# Fitting a nanobody to an AsnC family protein

An arginine on one of the target's strands lay where two nanobody loops met, held by contacts from both CDR1 and CDR3. The target was an AsnC family protein from Jannaschia, possibly a single domain of it, and the binder was a 126-residue nanobody.

Target sequence: MNCVFVQIRCKPATAYKVAEAIALREIHSELYSTSGEYDLLVKLYIPKDKDVGLYINDNLLDIEGIERTLTTLTFRTF

Starting nanobody: DVQLVESGGGLVQAGGSLRVSCAASGRTFSIYAMGWFRQAPGKEREFVAAIIWSDGSTYYADSVKGRFTISRDSAKNTVYLQMNSLKPEDTAVYYCAAINDESEELLSLSEFYRYWGQGTQVTVSS

Backbone model:
Amino acid sequence: MNCVFVQIRCKPATAYKVAEAIALREIHSELYSTSGEYDLLVKLYIPKDKDVGLYINDNLLDIEGIERTLTTLTFRTF
Amino acid sequence: DVQLVESGGGLVQAGGSLRVSCAASGRTFSIYAMGWFRQAPGKEREFVAAIIWSDGSTYYADSVKGRFTISRDSAKNTVYLQMNSLKPEDTAVYYCAAINDESEELLSLSEFYRYWGQGTQVTVSS
Repeated sequence: MNCVFVQIRCKPATAYKVAEAIALREIHSELYSTSGEYDLLVKLYIPKDKDVGLYINDNLLDIEGIERTLTTLTFRTF
Repeated sequence: DVQLVESGGGLVQAGGSLRVSCAASGRTFSIYAMGWFRQAPGKEREFVAAIIWSDGSTYYADSVKGRFTISRDSAKNTVYLQMNSLKPEDTAVYYCAAINDESEELLSLSEFYRYWGQGTQVTVSS
């Protein structure tokens, strides 16, 4: 499994609906509302046989209300 | 929700120049960057260039640096790729693409681009 973090900026007044949609898809290991430039932080475990970009596009980015994302790839846990 | 339309492709002699353009419409405020990719027959799609919409910062594949220039006209929601010193190996379908992820190190990776145009053929004859 590859661990990936995605910060999500939502359209105004949509953050809770976006979070609900993510939760219903059951794709996240952790999901938080955050302060700052982004509204949500999602932690994903992506199967190693899956393309990370396609997985995010197919499973996350089609959710209505997502305006921008910032994807952070990880390589190892300490 | 974002539509991308390429134009300006064609046939050109080696050493010549050609400019392709891509007009964006729809929910364009969601675009972080726009890029050009190309695909020759039997080959994988290859990154060419990208431009960050807000500040105009540009990125190029090594194979095109010094020959190609990406630019934008924000008033027209249009990006351009000026291709100079064209070589037969530049022959490909050129695709315009747009990304709403702000990870700059991922601008060369086609799988992170959400929106794609239909492509425009560029043919460079020797």

Numbering runs sequentially along each chain and follows no antibody scheme. The arginine was target R68, on a strand that included T69, L70 and T71. CDR3 ran along this strand and reached a helix carrying target V52, G53, L54, I56 and N57.

All structures and changes in binding described here came from computation, not experiment. Each candidate added a nanobody mutation to the running best and was compared with it.

## CDR3 against the helix

The first candidate was E111G. The CDR3 glutamate had rested against target D51, G53 and L54, its negative charge close to that of D51. The mutation was predicted to be advantageous. G111 kept a backbone hydrogen bond to target N57 and added one to the backbone of L54. Removing the side chain probably relieved repulsion and let the loop settle against the helix. E111G was carried forward.

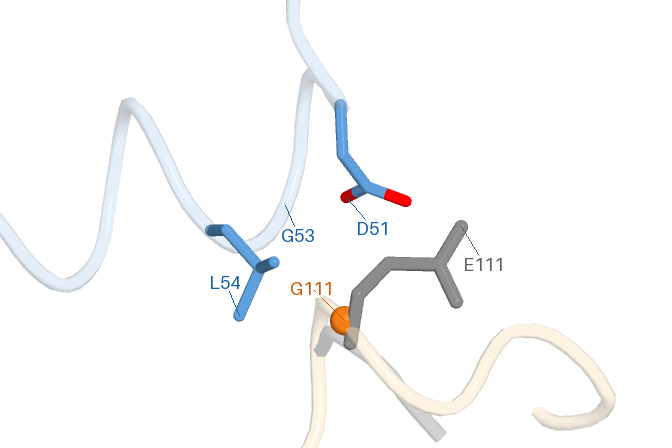
E111G beside target D51, G53 and L54, with the old side chain in gray, the new residue in orange and target residues in blue. Dashes in these pictures mark polar contacts in a single prediction; the discussion ignores those that don't recur across predictions.

Next door, F112W enlarged a ring that had nestled against target V52, G53 and T71. Predicted binding was weaker, and F112 stayed. The tryptophan also reached target I56 and L73, but nanobody L106 lost its contact with T71. The larger ring may have gained its reach by displacing a neighbor.

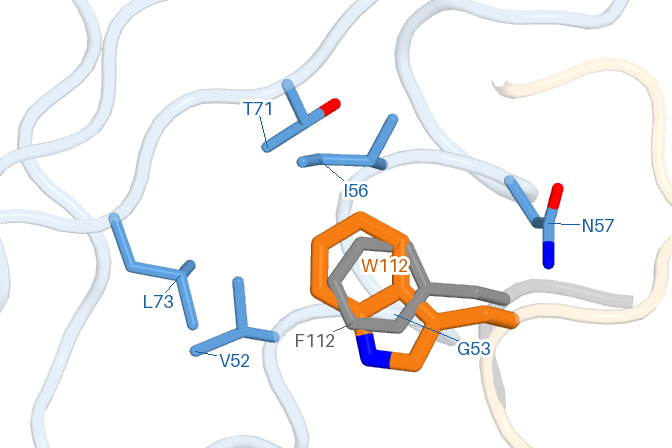
F112W among target V52, G53, I56, N57, T71 and L73.

## CDR3 along the strand

N100L replaced an asparagine that hydrogen-bonded to the backbone of target E67 and paired, backbone to backbone, with T69. It was predicted to boost binding and joined the running best. Leucine kept only the T69 pairing, so the contacts do not explain the gain. One possibility is that a nonpolar side chain cost less to withdraw from water here.

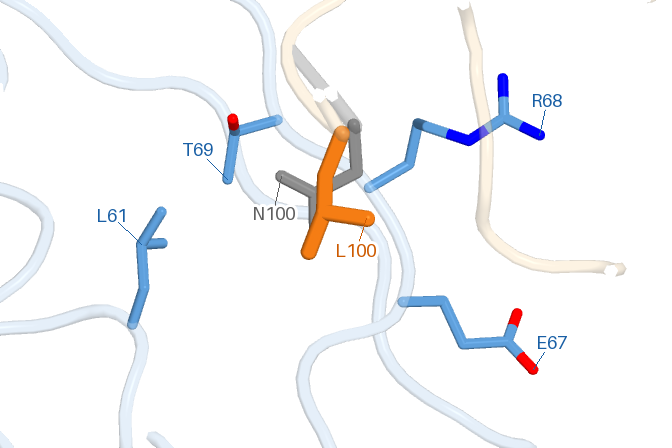
N100L near target L61, E67, R68 and T69.

D101L altered an aspartate that lay against target T69, L70 and T71, with hydrogen bonds to both threonines and to the T71 backbone. The mutation was predicted to be severely damaging and was dropped. The complex could no longer be modelled reliably. Leucine resembles aspartate in shape, but its side chain cannot accept hydrogen bonds, which probably left the strand's polar groups without a partner.

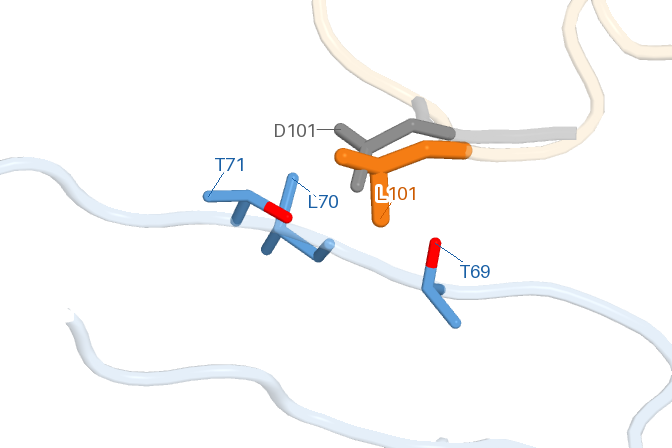
D101L laid onto the earlier design's pose, with target T69, L70 and T71.

## The helix and the loop beyond it

R114E reversed the charge of a CDR3 residue that touched L61 and D62 in a target loop. Predicted binding was much weaker, so arginine remained. E114 touched only L61, and although nanobody Y113 gained a backbone hydrogen bond to target N57, L100 lost its pairing with T69. A negative charge near target D62 may have pushed CDR3 out of position.

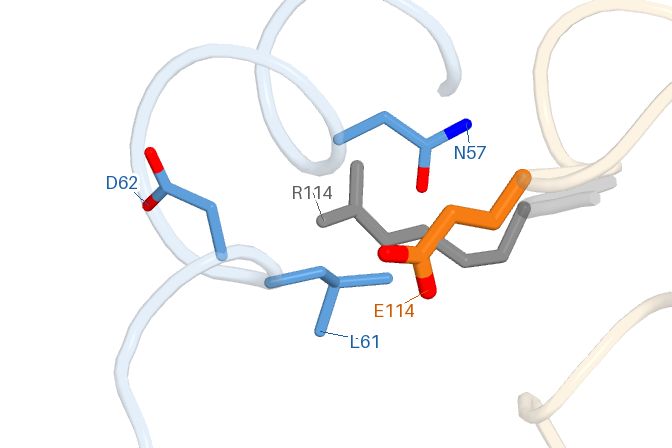
R114E beside target N57, L61 and D62.

F112G removed the ring from its place against target V52, G53 and T71. This was predicted to diminish binding and was not kept. The glycine backbone hydrogen-bonded to target N57, and neighboring contacts shifted: nanobody E102 met L70, S103 met T71, and L106 left T71 and L73 for G53. These adjustments apparently could not replace the buried ring.

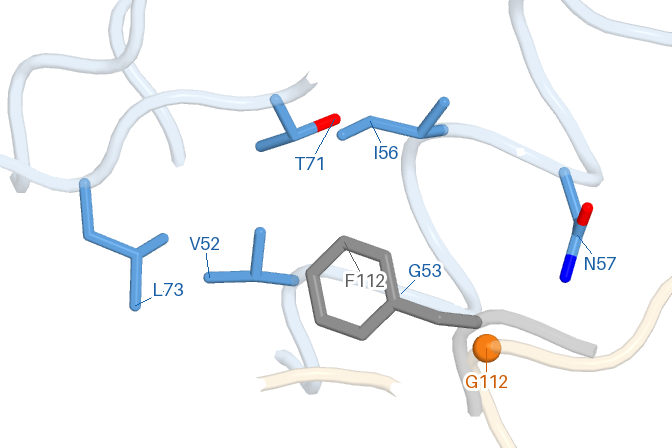
F112G with target V52, G53, I56, N57, T71 and L73.

Y113N changed a CDR3 tyrosine that only grazed target N57. It was predicted to be strongly deleterious, and the tyrosine was retained. No dependable binding arrangement emerged. So faint a contact does not explain the loss, but the ring may have supported the shape of CDR3 from within the nanobody.

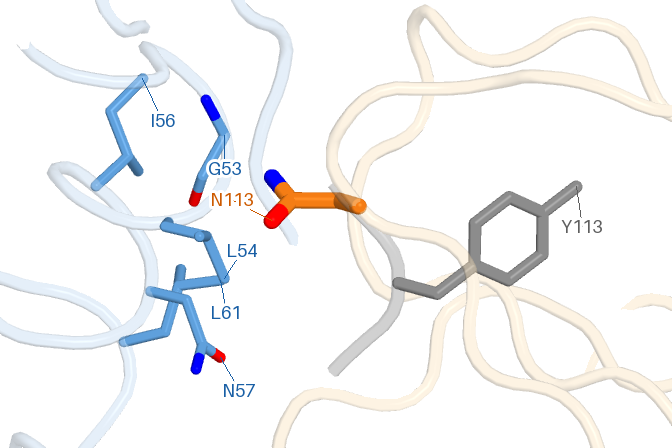
Y113N near target G53, L54, I56, N57 and L61.

R114T put a short, uncharged side chain in place of the arginine beside target L61 and D62. The change was predicted to be neutral, leaving the running best as it was. Threonine instead touched target N57 and hydrogen-bonded to it. A positive charge thus seemed dispensable here, even though a negative one had been costly.

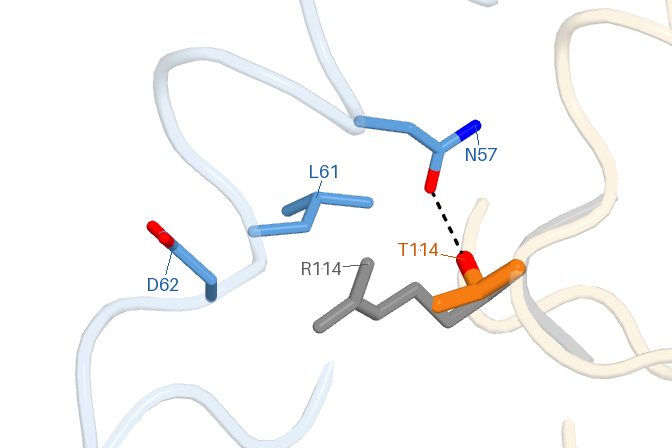
R114T beside target N57, L61 and D62.

## Beside the strand's T71

S103N lengthened a CDR3 serine that hydrogen-bonded to the backbone of target T71. Predicted binding was stronger, and the mutation was carried forward. Asparagine made the same bond, so no new contact accounts for the improvement. Its amide may have met the backbone at a better distance or angle.

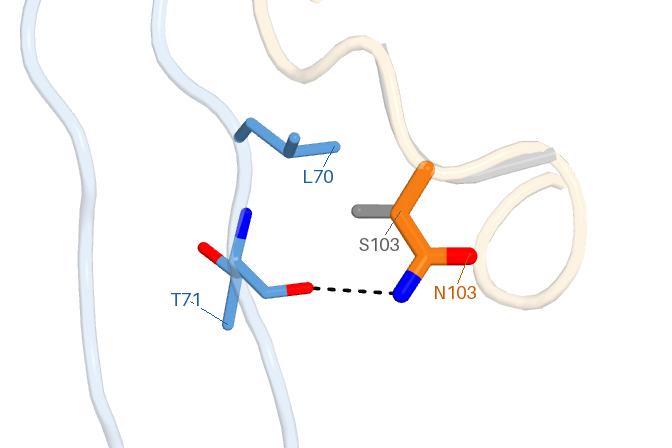
S103N next to target L70 and T71.

N103T then exchanged that asparagine, with its bond to the target T71 backbone, for threonine. This was predicted to diminish binding sharply, and N103 stayed. The hydrogen bond survived, but nanobody L106 lost touch with target L73. Unlike serine and asparagine, threonine branches at its first side-chain carbon, which may have strained this stretch of the loop.

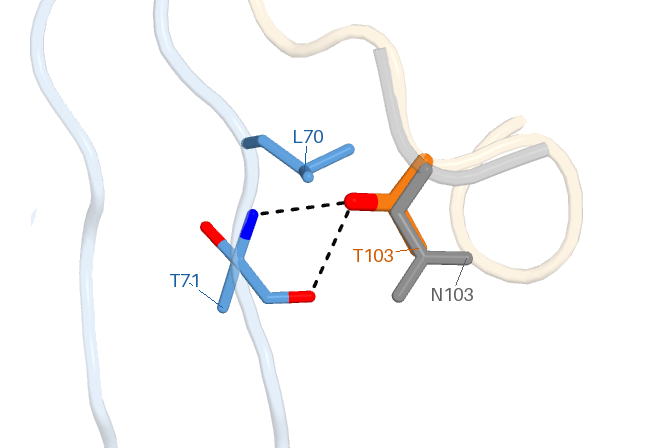
N103T next to target L70 and T71.

## Across the helix and strand

F112E placed an acid where the phenyl ring had met target V52, G53 and T71. It was predicted to be highly damaging and was discarded. The variant could not be placed on the target with confidence. Burying a charge against this largely nonpolar patch, close to target D51, would probably be expensive.

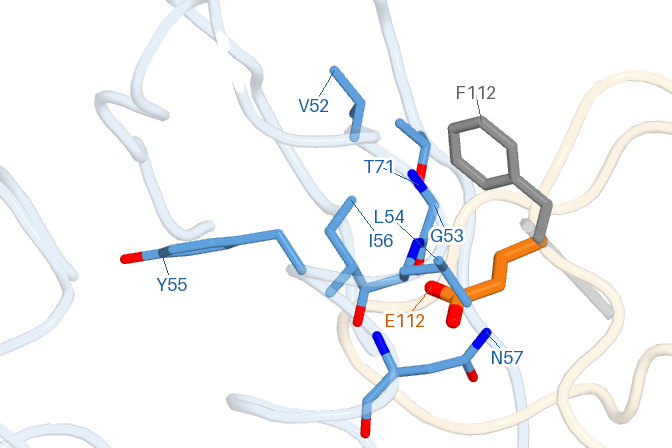
F112E laid onto the earlier design's pose, with target V52, G53, L54, Y55, I56, N57 and T71.

D101K swapped the aspartate bonded to target T69 and T71 for a long, positive side chain. Predicted binding was far weaker, so the aspartate stayed. Again there was no trustworthy model of the complex. Lysine's side chain donates hydrogen bonds where aspartate's accepted them, and it may also have been repelled by target R9 and R68.

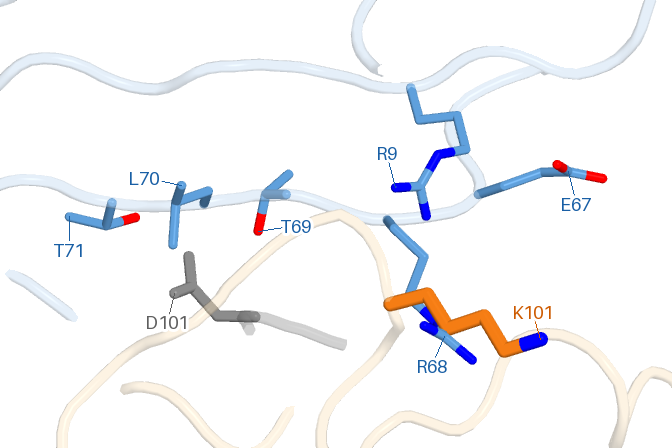
D101K laid onto the earlier design's pose, with target R9, E67, R68, T69, L70 and T71.

## The margins of CDR3

R114Y introduced an aromatic ring where arginine, in the running best, leaned on target L61. It was predicted to be tolerated but offered no advantage and was not adopted. Tyrosine kept the L61 contact and also touched target N57. Like the threonine result, this suggested room for uncharged side chains of quite different sizes.

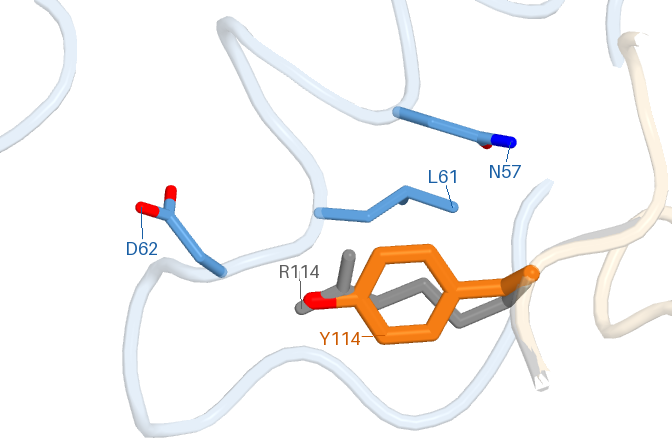
R114Y beside target N57, L61 and D62.

E104L changed a glutamate with no lasting contact with the target. Predicted binding was essentially unchanged, and E104 remained. Leucine found no steady partner either, while nanobody I31 lost a backbone hydrogen bond to target R68. The position probably lay too far from the surface for its chemistry to matter much.

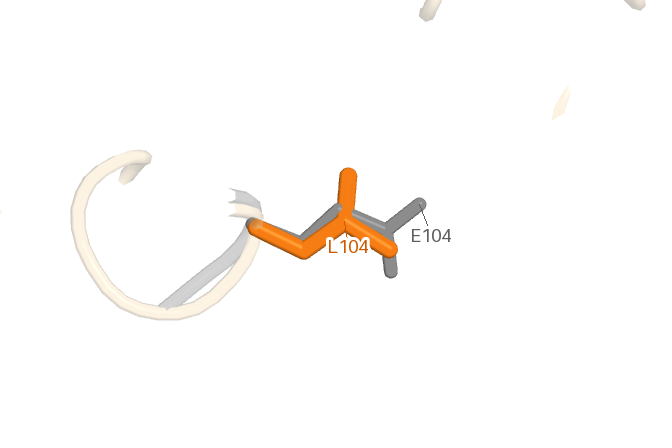
E104L, with no target residue close enough to be drawn.

## The strand and the facing helix

D101N converted the aspartate that bridged target T69 and T71 into an uncharged amide of similar size. The mutation was predicted to be deleterious, though less so than leucine or lysine, and was set aside. Asparagine still touched L70 and bonded to T71 and its backbone, but it lost T69, and nanobody L106 lost target L73. Engaging both threonines seemed to require the full carboxylate.

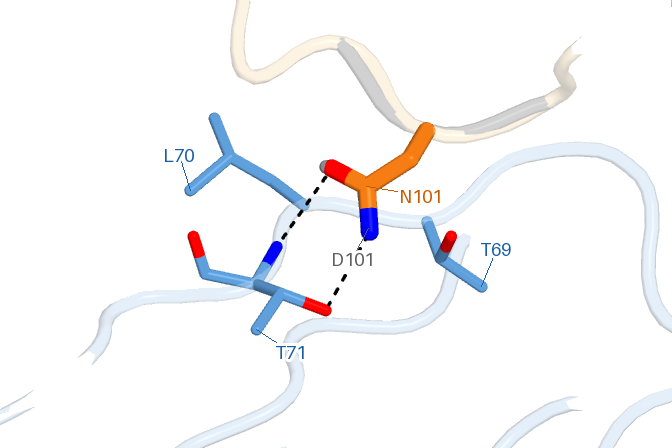
D101N against target T69, L70 and T71.

F112L substituted an aliphatic side chain for the ring against target V52, G53 and T71. It was predicted to be neutral, and phenylalanine was kept. Leucine sat against target G53 and I56. Nanobody R114 gained a hydrogen bond to target N57, while G111 lost its bond to L54. Moderate nonpolar bulk apparently mattered more than aromaticity.

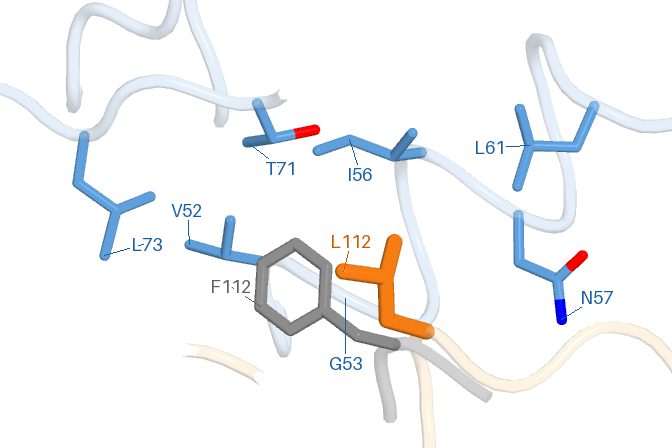
F112L among target V52, G53, I56, N57, L61, T71 and L73.

F112K brought a positive charge to the ring's place against target V52, G53 and T71. Predicted binding was much weaker, and the candidate went no further. As with glutamate, the modelling gave no convincing complex. Since both charges fared so poorly, the likelier cause was burial of a charge, whatever its sign.

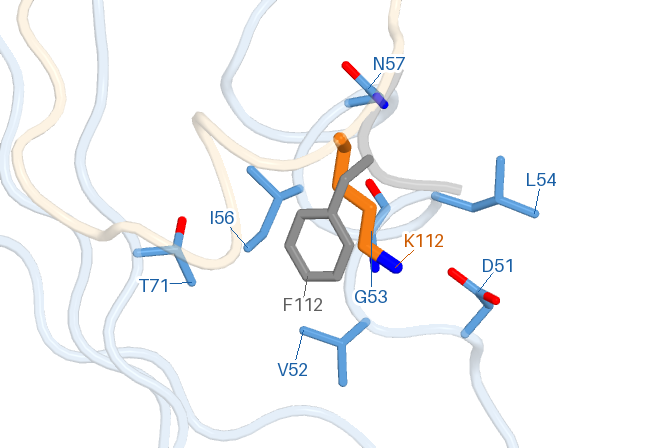
F112K laid onto the earlier design's pose, with target D51, V52, G53, L54, I56, N57 and T71.

## The strand from R68 to T71

In CDR1, Y32Q replaced a tyrosine that lay against target R68. It was predicted to be damaging, so Y32 stayed. Glutamine kept the contact and added a hydrogen bond to R68. An aromatic face can interact favorably with arginine's flat, charged tip, and the new bond may have been a poor trade for that.

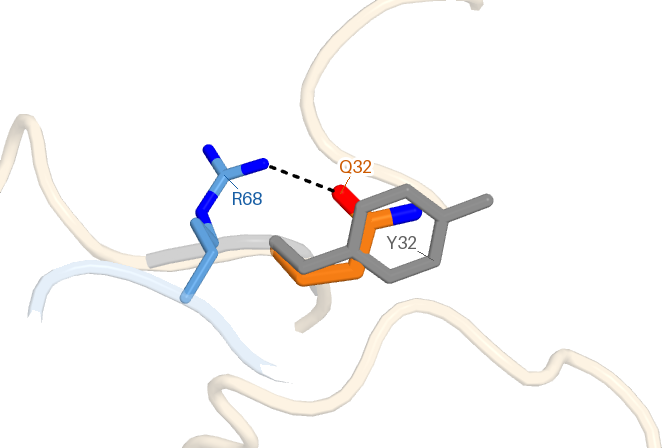
Y32Q against target R68.

Back in CDR3, D101T put a branched, hydroxyl-bearing residue in place of the aspartate bonded to target T69 and T71. This was predicted to diminish binding greatly and was not kept. Of the old contacts, only the bond to the T71 backbone remained. Nanobody R27 and S30 gained bonds to the backbones of target I66 and E67, respectively, and nanobody E102 came near the like charge of target E37. Threonine probably could not span the site, allowing the binder to shift.

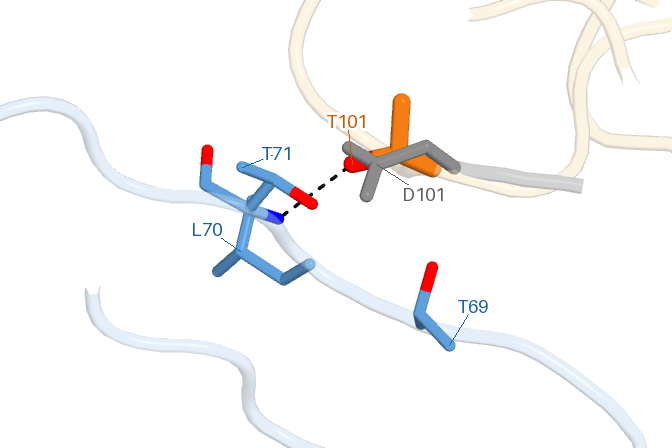
D101T against target T69, L70 and T71.

## The assembled interface

The best design overall carried N100L/S103N/E111G. Its predicted binding was much stronger than that of the starting nanobody, and its interface was modelled with confidence.

Final nanobody: DVQLVESGGGLVQAGGSLRVSCAASGRTFSIYAMGWFRQAPGKEREFVAAIIWSDGSTYYADSVKGRFTISRDSAKNTVYLQMNSLKPEDTAVYYCAAILDENEELLSLSGFYRYWGQGTQVTVSS

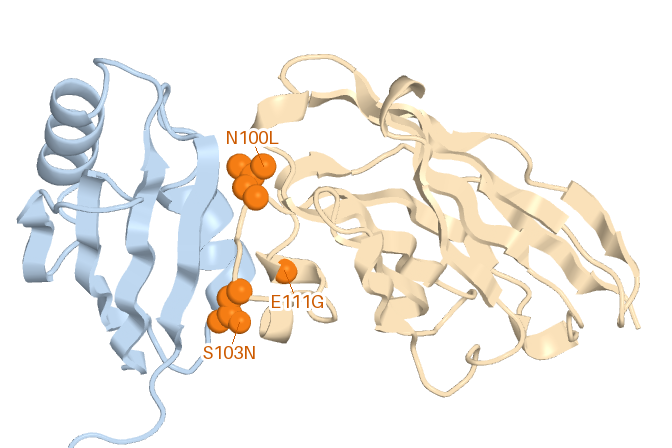
The whole final complex, with the target in pale blue, the nanobody in pale orange and side chains that differ from the start as orange spheres.

## What this target wants from a binder

Along the target's strand, the predictions favored aspartate at nanobody position 101, bonded to T69 and T71. Every replacement weakened predicted binding, even asparagine. They also favored leucine over asparagine at 100, and asparagine at 103, where threonine was best avoided. Nanobody E102 formed salt bridges with target R9 and R68 and a hydrogen bond with Y38, although its importance was never tested by mutation. In CDR1, tyrosine at 32 suited target R68 better than glutamine did.

Against the helix, the predictions favored glycine at nanobody position 111 over an acid near target D51. Position 112 called for a medium to large nonpolar side chain, phenylalanine or leucine. Tryptophan and glycine did worse, and either charge far worse. Nanobody Y113 was worth preserving despite its faint contact. The margins allowed more freedom: 104 accepted glutamate or leucine, and 114 accepted arginine, threonine or tyrosine, but the predictions argued against an acid there, near target D62.